Substitutions in an antibody Fv against TnpV

The target is the TnpV protein from Bacillota.

Target sequence: MMELTYTMQGDYLIPDLALQEEEIHIGKYGMLRRTFLKNHRKGTYASLMMSGKLNSHLMEIDRIAKERIETITTKLLENNPAPDKAIDPMGWTGHMNNLRHSAEESVLTELVYS

Starting Fv, with the heavy chain (HC) and light chain (LC) each numbered sequentially: VH: EVQLQESGPSLVKPSQTLSLTCSVTGDSLFGFYQSWIRKFPGNKLEYMGYIFLGGTTNYHPSLKSRISITRDTSKNQHYLQLSSVTTEDTATYYCANLLDGYWGEGTLVTVSA VL: DIVLTQSPATLSVTPGDSVSLSCRASQSVGYALHWYQQKSHESPRLLIKYASILESGIPSRFSGSGSGTDFTLSINSVETEDFGMYFCQQSRSSLYTFGGGTKLEIK

Predicted complex (target, then binder):
């Protein structure tokens, strides 16, 4: 028989197994959104919890954020080509990481932390 | 095709509340993000604030005590209320979705006795 | 607030000239800098997003460059329809700000 353990989430105790499943379903940006709402938008967080809409909201933010990051990164690469991967693989990796991190920073501000 | 249209009175007296409606038609990829911007005489643009997915809002600090942005998703409308207006609030008011790049046509609101 | 400073305030040119408009941010905005055109009695029109990405339907004579704090909008061979106001806008901060604008006018 599996023992249930609990973590405090805001003013609520939530089973740790349920928290693991939420992390799998809502994704990286969904989790960041949840933390943001809990800390900086407490009224909205409580309202989404009480209406049962929190998980669907977090999943939608995660999906939209991932799509927007991919779109921005792709477009930035078209306008800022990377070094040839075969000739300079470390330069290629650094360039791609820089573009993706820049797109991620924009999307965090524009969507996740709004 | 997405269209945004502002509506409301074009003349408001000082100390009253300015109330505007933005009506949105068409499919928008980021329709959950709605904002208000105003353009003063002299071509200065001011981002006033937004309402976002889940109902979160954020307002320009200089307007925080006087502004409210709300919405009715069943009507595809969002609303701007700016209280205690003065002649310095005379501007062209736009609703916009800056994530998609859509702007309404704008409506001139004059605050005059 | 992130202050965007545009220069010059006014740029007088003849159709066919190539021009560059500057936008400088008070702190780094990464690539989160966007360019708009606004003609008299019209709504702003998005030209360039994320410093260099040309918006669909915008002529290829428009291009953008820069990152961090220094950005440039370039118009290769200005046409008569290009005259009007140009402004930059940042989205790095959750409360967006706009530059003061550059007026592009016929010489």
């Amino acid at each position: 028989m599996m023992e249930l353990t609990y973590t405090m989430q805001g003013d609520y105790l939530i089973p740790d197994l349920a928290l693991q499943e939420e992390e799998i379903h809502i994704g990286k940006y969904g989790m960041l959104r949840r933390t943001f709402l809990k800390n900086h938008r407490k009224g909205t967080y409580a309202s989404l919890m009480m209406s049962g809409k929190l998980n669907s909201h977090l999943m939608e933010i995660d999906r939209i954020a991932k799509e927007r990051i991919e779109t921005i990164t792709t477009k930035l690469l078209e306008n800022n080509p990377a070094p040839d991967k075969a000739i300079d693989p470390m330069g290629w990796t650094g360039h791609m990481n820089n573009l993706r991190h820049s797109a991620e920073e924009s999307v965090l501000t524009e969507l996740v932390y709004s | 095709e997405v269209q945004l249209q502002e509506s409301g009175p074009s003349l408001v007296k000082p100390s009253q509340t300015l109330s505007l409606t933005c009506s949105v038609t068409g499919d928008s990829l980021f329709g959950f993000y709605q904002s208000w911007i105003r353009k003063f005489p002299g071509n200065k643009l001011e981002y006033m604030g937004y309402i976002f997915l889940g109902g979160t809002t954020n307002y320009h600090p200089s307007l925080k005590s006087r502004i409210s942005i709300t919405r009715d998703t069943s009507k595809n409308q969002h609303y701007l209320q700016l209280s205690s207006v003065t002649t310095e609030d005379t501007a062209t008011y736009y609703c916009a979705n800056l994530l998609d790049g859509y702007w309404g046509e704008g409506t001139l609101v004059t605050v005059s006795a | 607030d992130i202050v965007l400073t545009q220069s010059p305030a006014t740029l007088s040119v003849t159709p066919g000239d190539s021009v560059s408009l500057s936008c400088r941010a008070s702190q780094s905005v990464g690539y989160a800098l966007h360019w708009y055109q606004q003609k008299s009695h019209e709504s702003p029109r998005l030209l360039i997003k994320y410093a260099s990405i040309l918006e669909s339907g915008i002529p290829s004579r428009f291009s953008g460059s820069g990152s961090g704090t220094d950005f440039t909008l370039s118009i290769n061979s200005v046409e008569t329809e290009d005259f009007g106001m140009y402004f930059c806008q940042q989205s790095r901060s959750s409360l967006y700000t706009f530059g003061g604008g550059t007026k592009l006018e016929i010489k």

All structures and effects on binding here are computed predictions, not measurements.

Bearing LC H34F + LC S91F, the first mutant is predicted to bind much less strongly than the starting Fv. LC Ser91 hydrogen-bonds to and packs against target Glu110, which LC His34 just grazes. The mutant has no reliable pose, but two phenylalanines would plausibly crowd that carboxylate while removing a polar partner.

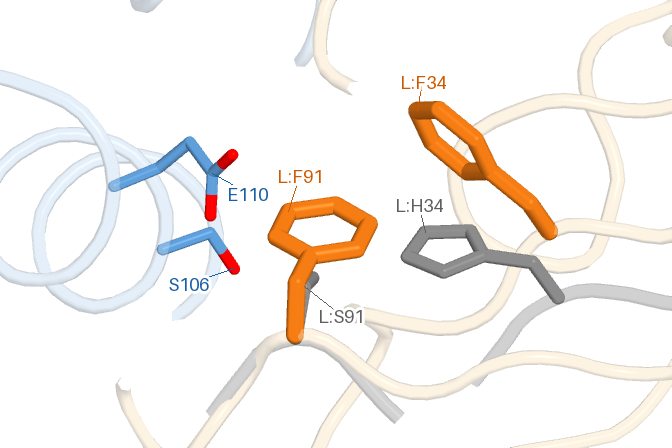
LC S91F and LC H34F near target Ser106 and Glu110, with old side chains in gray, new ones in orange and target residues in blue. These views use one predicted model apiece and draw its polar contacts as dashes; a bond that most other predictions lack is treated as absent in the text.

HC F32Y + LC A32N is predicted to bind tighter than the starting Fv. LC Ala32 hardly reaches target Ser106, whereas the asparagine amide hydrogen-bonds to its backbone and side chain and to target Thr109. HC Tyr32 rests on target Ile64, which the phenylalanine only brushed. Either could contribute, and both are carried forward as the parent sequence.

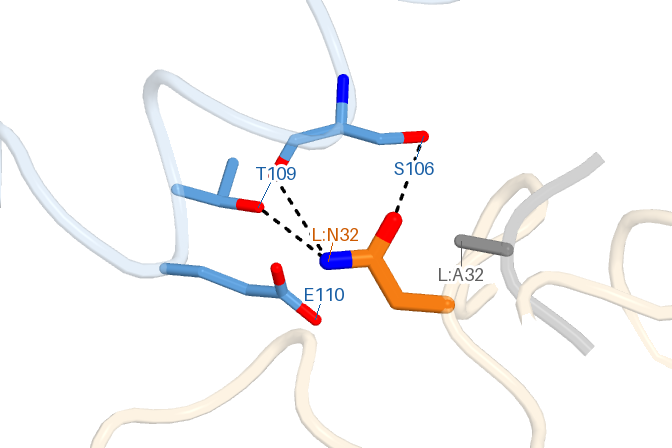
LC A32N with target Ser106, Thr109 and Glu110.

For HC Y33K + LC Y31L, the model gives improved binding. HC Tyr33 has no lasting contact, while the long, flexible lysine donates hydrogen bonds to the target's Glu110 backbone and Ser114. LC position 31 touches the target only lightly with either residue, so the lysine is the likelier contributor. Both join the parent sequence.

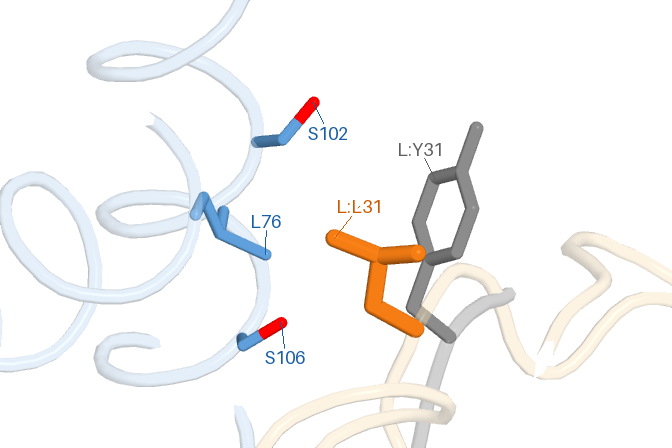
LC Y31L with target Leu76, Ser102 and Ser106.

Next to the parent sequence, HC K33N + LC N32Y is expected to bind far worse. No trustworthy pose emerges. Asparagine may be too short to reach HC Lys33's partners, and a tyrosine ring is unlikely to reproduce LC Asn32's hydrogen bonds, which in the parent involve target Ser106, Thr109 and Glu110.

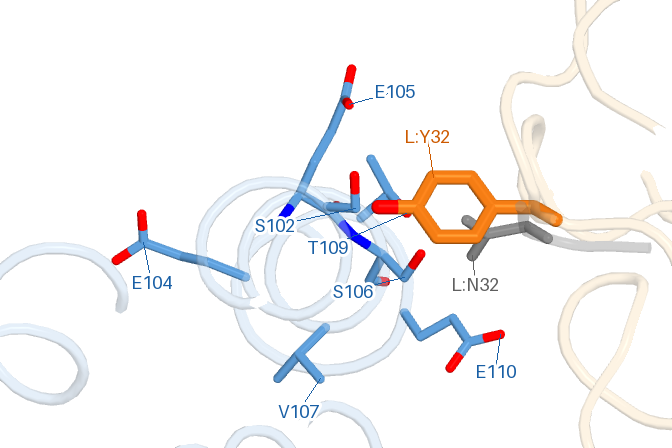
LC N32Y laid onto the parent's pose, near target Glu105, Ser106, Thr109 and Glu110.

The model estimates that HC G54D + HC T56S + LC S94N boosts binding. Where glycine made only glancing contacts, HC Asp54 forms a salt bridge with target Arg33 and packs against target Thr44, Leu48 and His57. LC Asn94, replacing a serine with no stable contact, hydrogen-bonds to the target's Tyr113 backbone and leans on its Ser114.

These gains apparently outweigh the losses. HC Ser56 gives up the threonine's packing on target Arg41 and Thr44 and its hydrogen bond to the Ser114 backbone, and HC Leu53 lets go of target Arg33 and Ile61. All three substitutions enter the parent sequence.

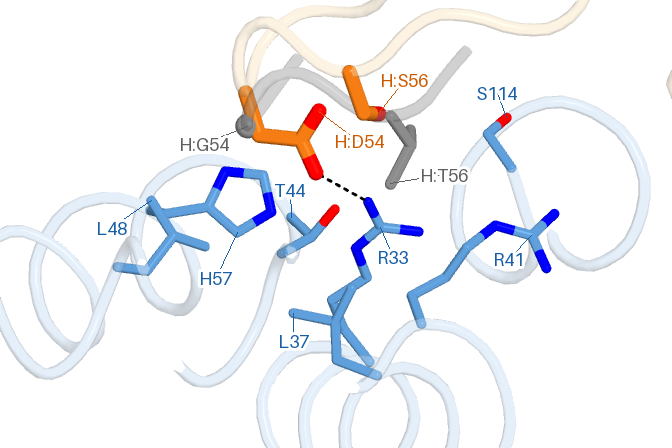
HC G54D and HC T56S with target Arg33, Arg41, Thr44, Leu48, His57 and Ser114.

With HC D54I + LC R92A, predicted binding is much weaker than the parent's. The isoleucine still packs on target Thr44 and His57 but cannot pair with Arg33. The alanine loses LC Arg92's salt bridge to target Glu105 and most of its contact with Thr109. Removing two charge pairs probably explains the drop, though their shares cannot be separated.

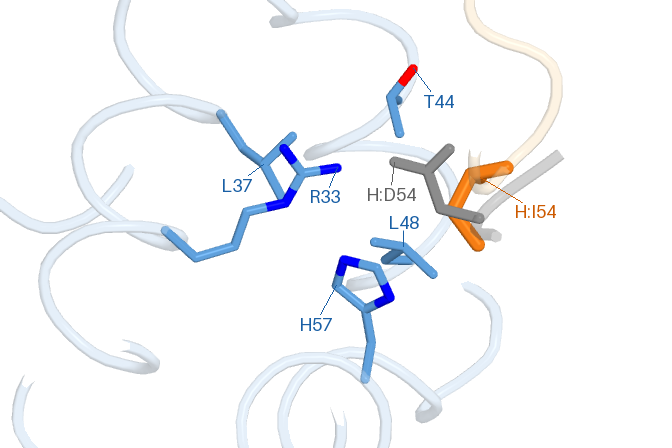
HC D54I with target Arg33, Thr44, Leu48 and His57.

Bearing HC Y32F + HC F52L + LC R92D, the Fv is predicted to bind less strongly. HC Phe52 nestles among target Arg33, Ile61, Leu111 and Ser114, but the leucine only skims target Arg41 and Thr44. The pose moves, and HC position 32 trades target Ile64 and Leu111 for Arg33 and His57. LC Asp92 cannot pair with target Glu105, and HC Asp54 loses its salt bridge too, so the damage looks widely spread.

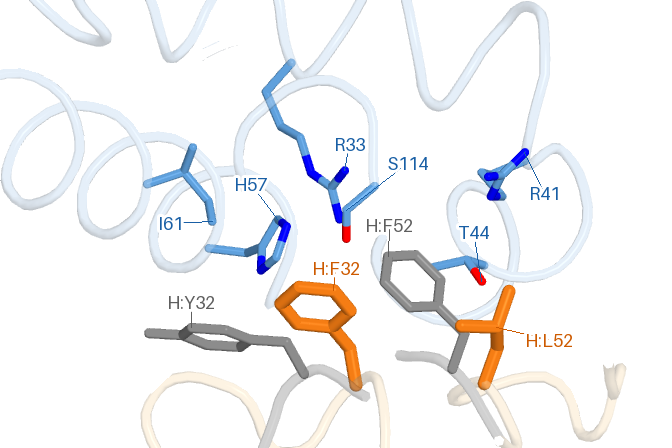
HC Y32F and HC F52L, with the parent laid onto the new pose, near target Arg33, Arg41, Thr44, His57, Ile61 and Ser114.

LC Y50F + LC N94S is predicted to be far looser than the parent sequence. The phenylalanine keeps LC Tyr50's packing on target Ile72 and Ser106, but without the hydroxyl it loses the hydrogen bonds to target Arg68 and Glu110. The shorter LC Ser94 no longer bonds to the target's Tyr113 backbone. Target Glu110 picks up a salt bridge from HC Lys33 and a hydrogen bond from LC Tyr96, which apparently do not compensate.

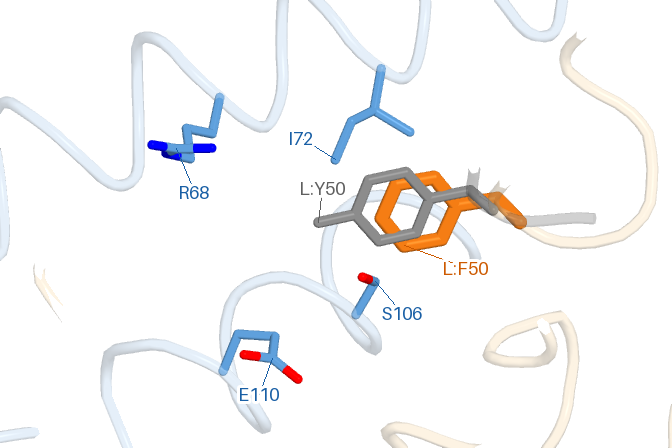
LC Y50F with target Arg68, Ile72, Ser106 and Glu110.

For HC F52R + HC L99Y, the model gives impaired binding. The arginine hydrogen-bonds to target Ser114, but gives up the ring's packing and brings a positive charge close to target Arg33. HC Tyr99 lies against target Arg68, without the leucine's backbone hydrogen bond to it or its packing on target Glu110. The neighboring HC Asp100 also loses its salt bridge to target Arg68, so both sites may contribute.

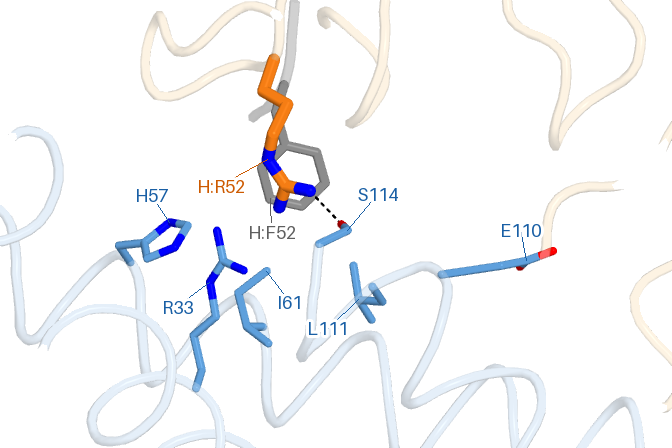
HC F52R with target Arg33, Ile61, Leu111 and Ser114.

Next to the parent sequence, LC S52A + LC R92N is expected to bind worse. LC position 52 hydrogen-bonds to target Asn79 through its backbone, and alanine preserves that. LC Asn92, shorter than arginine and uncharged, loses the salt bridge to target Glu105 and scarcely meets Thr109, making it the more probable cause.

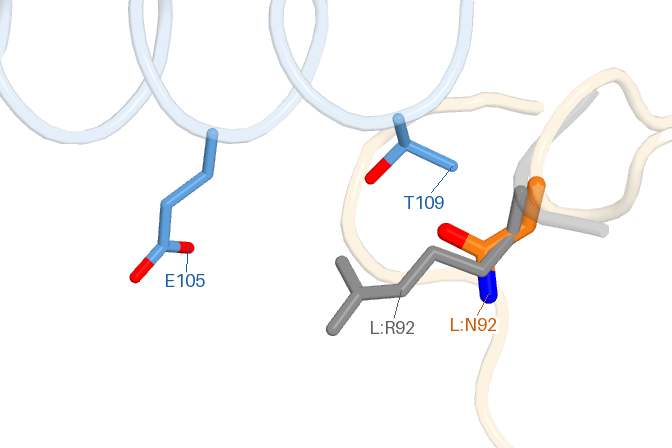
LC R92N with target Glu105 and Thr109.

The model estimates that HC D54S + LC N32A + LC N94G greatly diminishes binding. HC Ser54 keeps a hydrogen bond to target Arg33, but not the salt bridge or the packing. LC Ala32 loses all of the asparagine's hydrogen bonds, and LC Gly94 has no lasting contact. Trimming three polar anchors together is the likely reason.

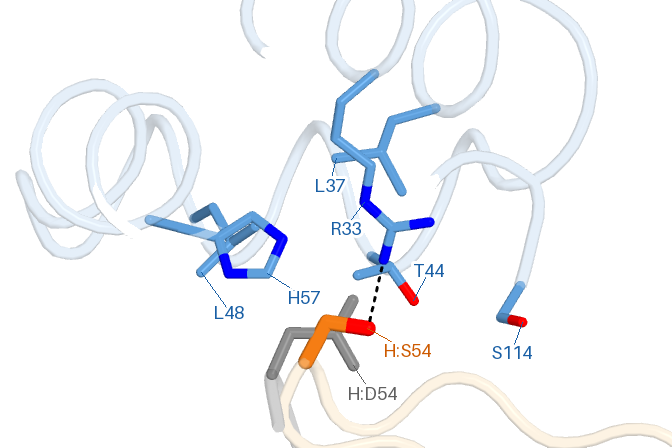
HC D54S with target Arg33, Thr44, Leu48 and His57.

With HC L53I + LC N32R, predicted binding is much weaker than the parent's. The isoleucine loses HC Leu53's packing on target Glu60 and only grazes His57. LC Arg32 gains a salt bridge to target Glu105 and still bonds to Thr109, but drops the hydrogen bonds to Ser106 and Glu110. Target Arg68 also loses hydrogen bonds from HC Leu99 and LC Tyr50. An extra charge pair seems a poor exchange for that network.

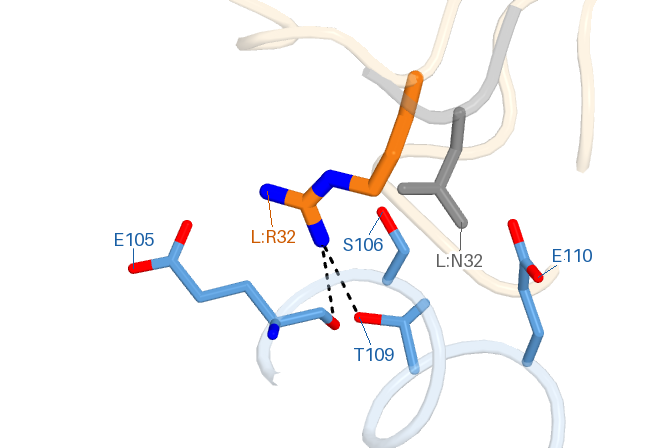
LC N32R with target Glu105, Ser106, Thr109 and Glu110.

Bearing HC L29W + HC F52W + HC D54S, the Fv is predicted to bind less strongly. HC position 29 has no stable target contact before or after, and HC Trp52 packs on the same residues as the phenylalanine. HC Ser54 keeps only the contact with target Leu48. The lost salt bridge to target Arg33 is the clearest explanation, although a cost from either tryptophan cannot be excluded.

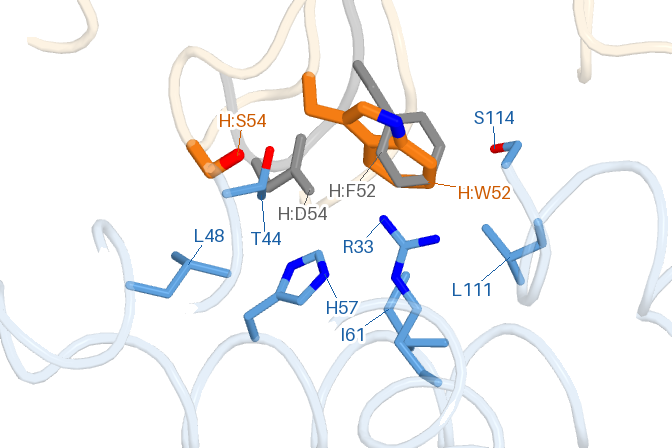
HC F52W and HC D54S with target Arg33, Leu48, Ile61, Leu111 and Ser114.

HC F52V + HC L99D + LC L31F is predicted to be far looser than the parent sequence. With no dependable pose, contacts cannot explain the result. Valine may underfill HC Phe52's site, and aspartate would put a negative charge where HC Leu99 meets target Glu110. LC Leu31, which now packs on target Leu76, also becomes bulkier.

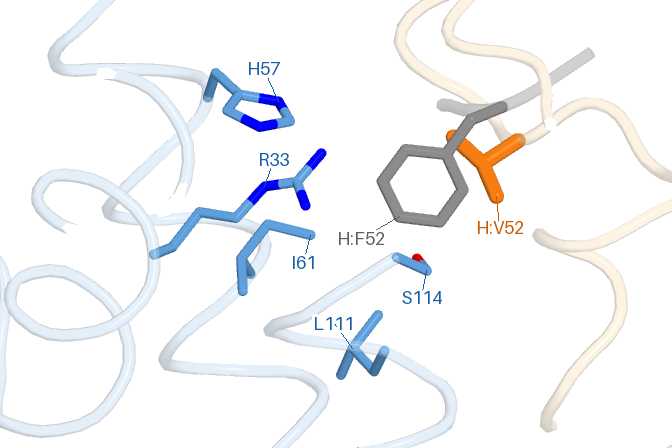
HC F52V with target Arg33, Ile61, Leu111 and Ser114.

For HC F52S + LC N94H, the model gives severely impaired binding. Neither new residue keeps a steady contact, so the HC Phe52 packing and the LC Asn94 bond to the target's Tyr113 backbone both disappear. The Fv repositions, and HC Lys33 loses its hydrogen bonds as well. The two original residues may help hold the Fv against the end of the target chain.

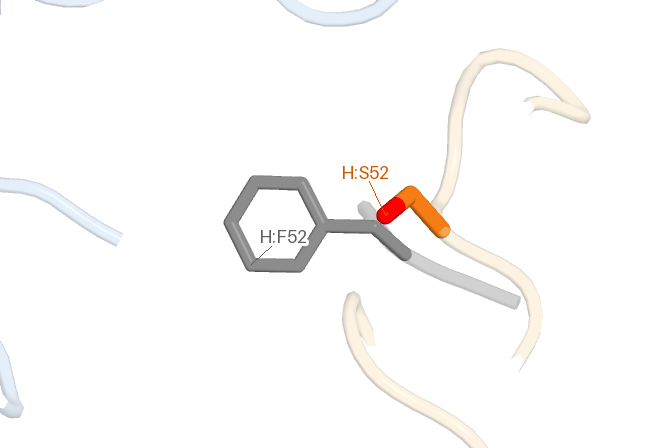
HC F52S with the parent laid onto the new pose, where no target residue is close enough to be drawn.

The best design overall is the fifth mutant, which carries HC F32Y + HC Y33K + HC G54D + HC T56S + LC Y31L + LC A32N + LC S94N. It is predicted to bind far better than the starting Fv, with a confidently modelled interface.

Final sequence: VH: EVQLQESGPSLVKPSQTLSLTCSVTGDSLFGYKQSWIRKFPGNKLEYMGYIFLDGSTNYHPSLKSRISITRDTSKNQHYLQLSSVTTEDTATYYCANLLDGYWGEGTLVTVSA VL: DIVLTQSPATLSVTPGDSVSLSCRASQSVGLNLHWYQQKSHESPRLLIKYASILESGIPSRFSGSGSGTDFTLSINSVETEDFGMYFCQQSRSNLYTFGGGTKLEIK

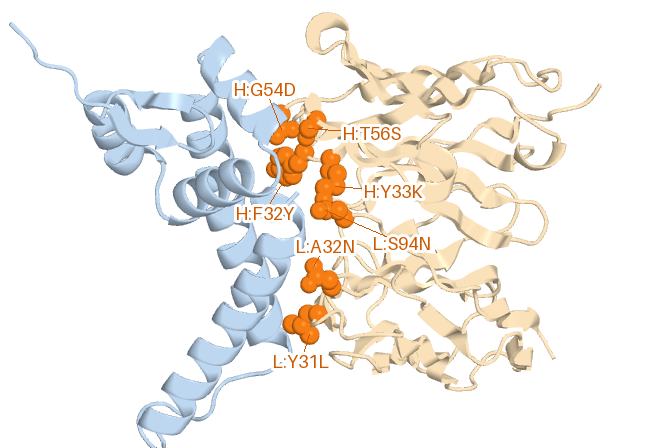
The final complex, with the target in pale blue, the Fv in pale orange and side chains that differ from the start as orange spheres.

Since every mutant combines substitutions, the role of any single position is an inference. The predictions favor a binder that pairs the target's charges: HC Asp54 with Arg33, HC Asp100 with Arg68 and LC Arg92 with Glu105. They favor hydrogen-bond donors around target Glu110, supplied by LC Ser91, the LC Tyr50 hydroxyl, HC Lys33 and LC Asn32, whose compact amide also engages target Ser106 and Thr109. LC Asn94 adds a bond to the target's Tyr113 backbone.

For packing, they favor an aromatic ring at HC position 52 against target Ile61 and Leu111, supported by HC Tyr32 on target Ile64 and HC Leu99 on target Glu110. What they disfavor is removing the salt bridges, putting a small or positive side chain at HC position 52, and placing bulky residues at LC positions 32 and 91, where small polar ones appear to fit the target's helix.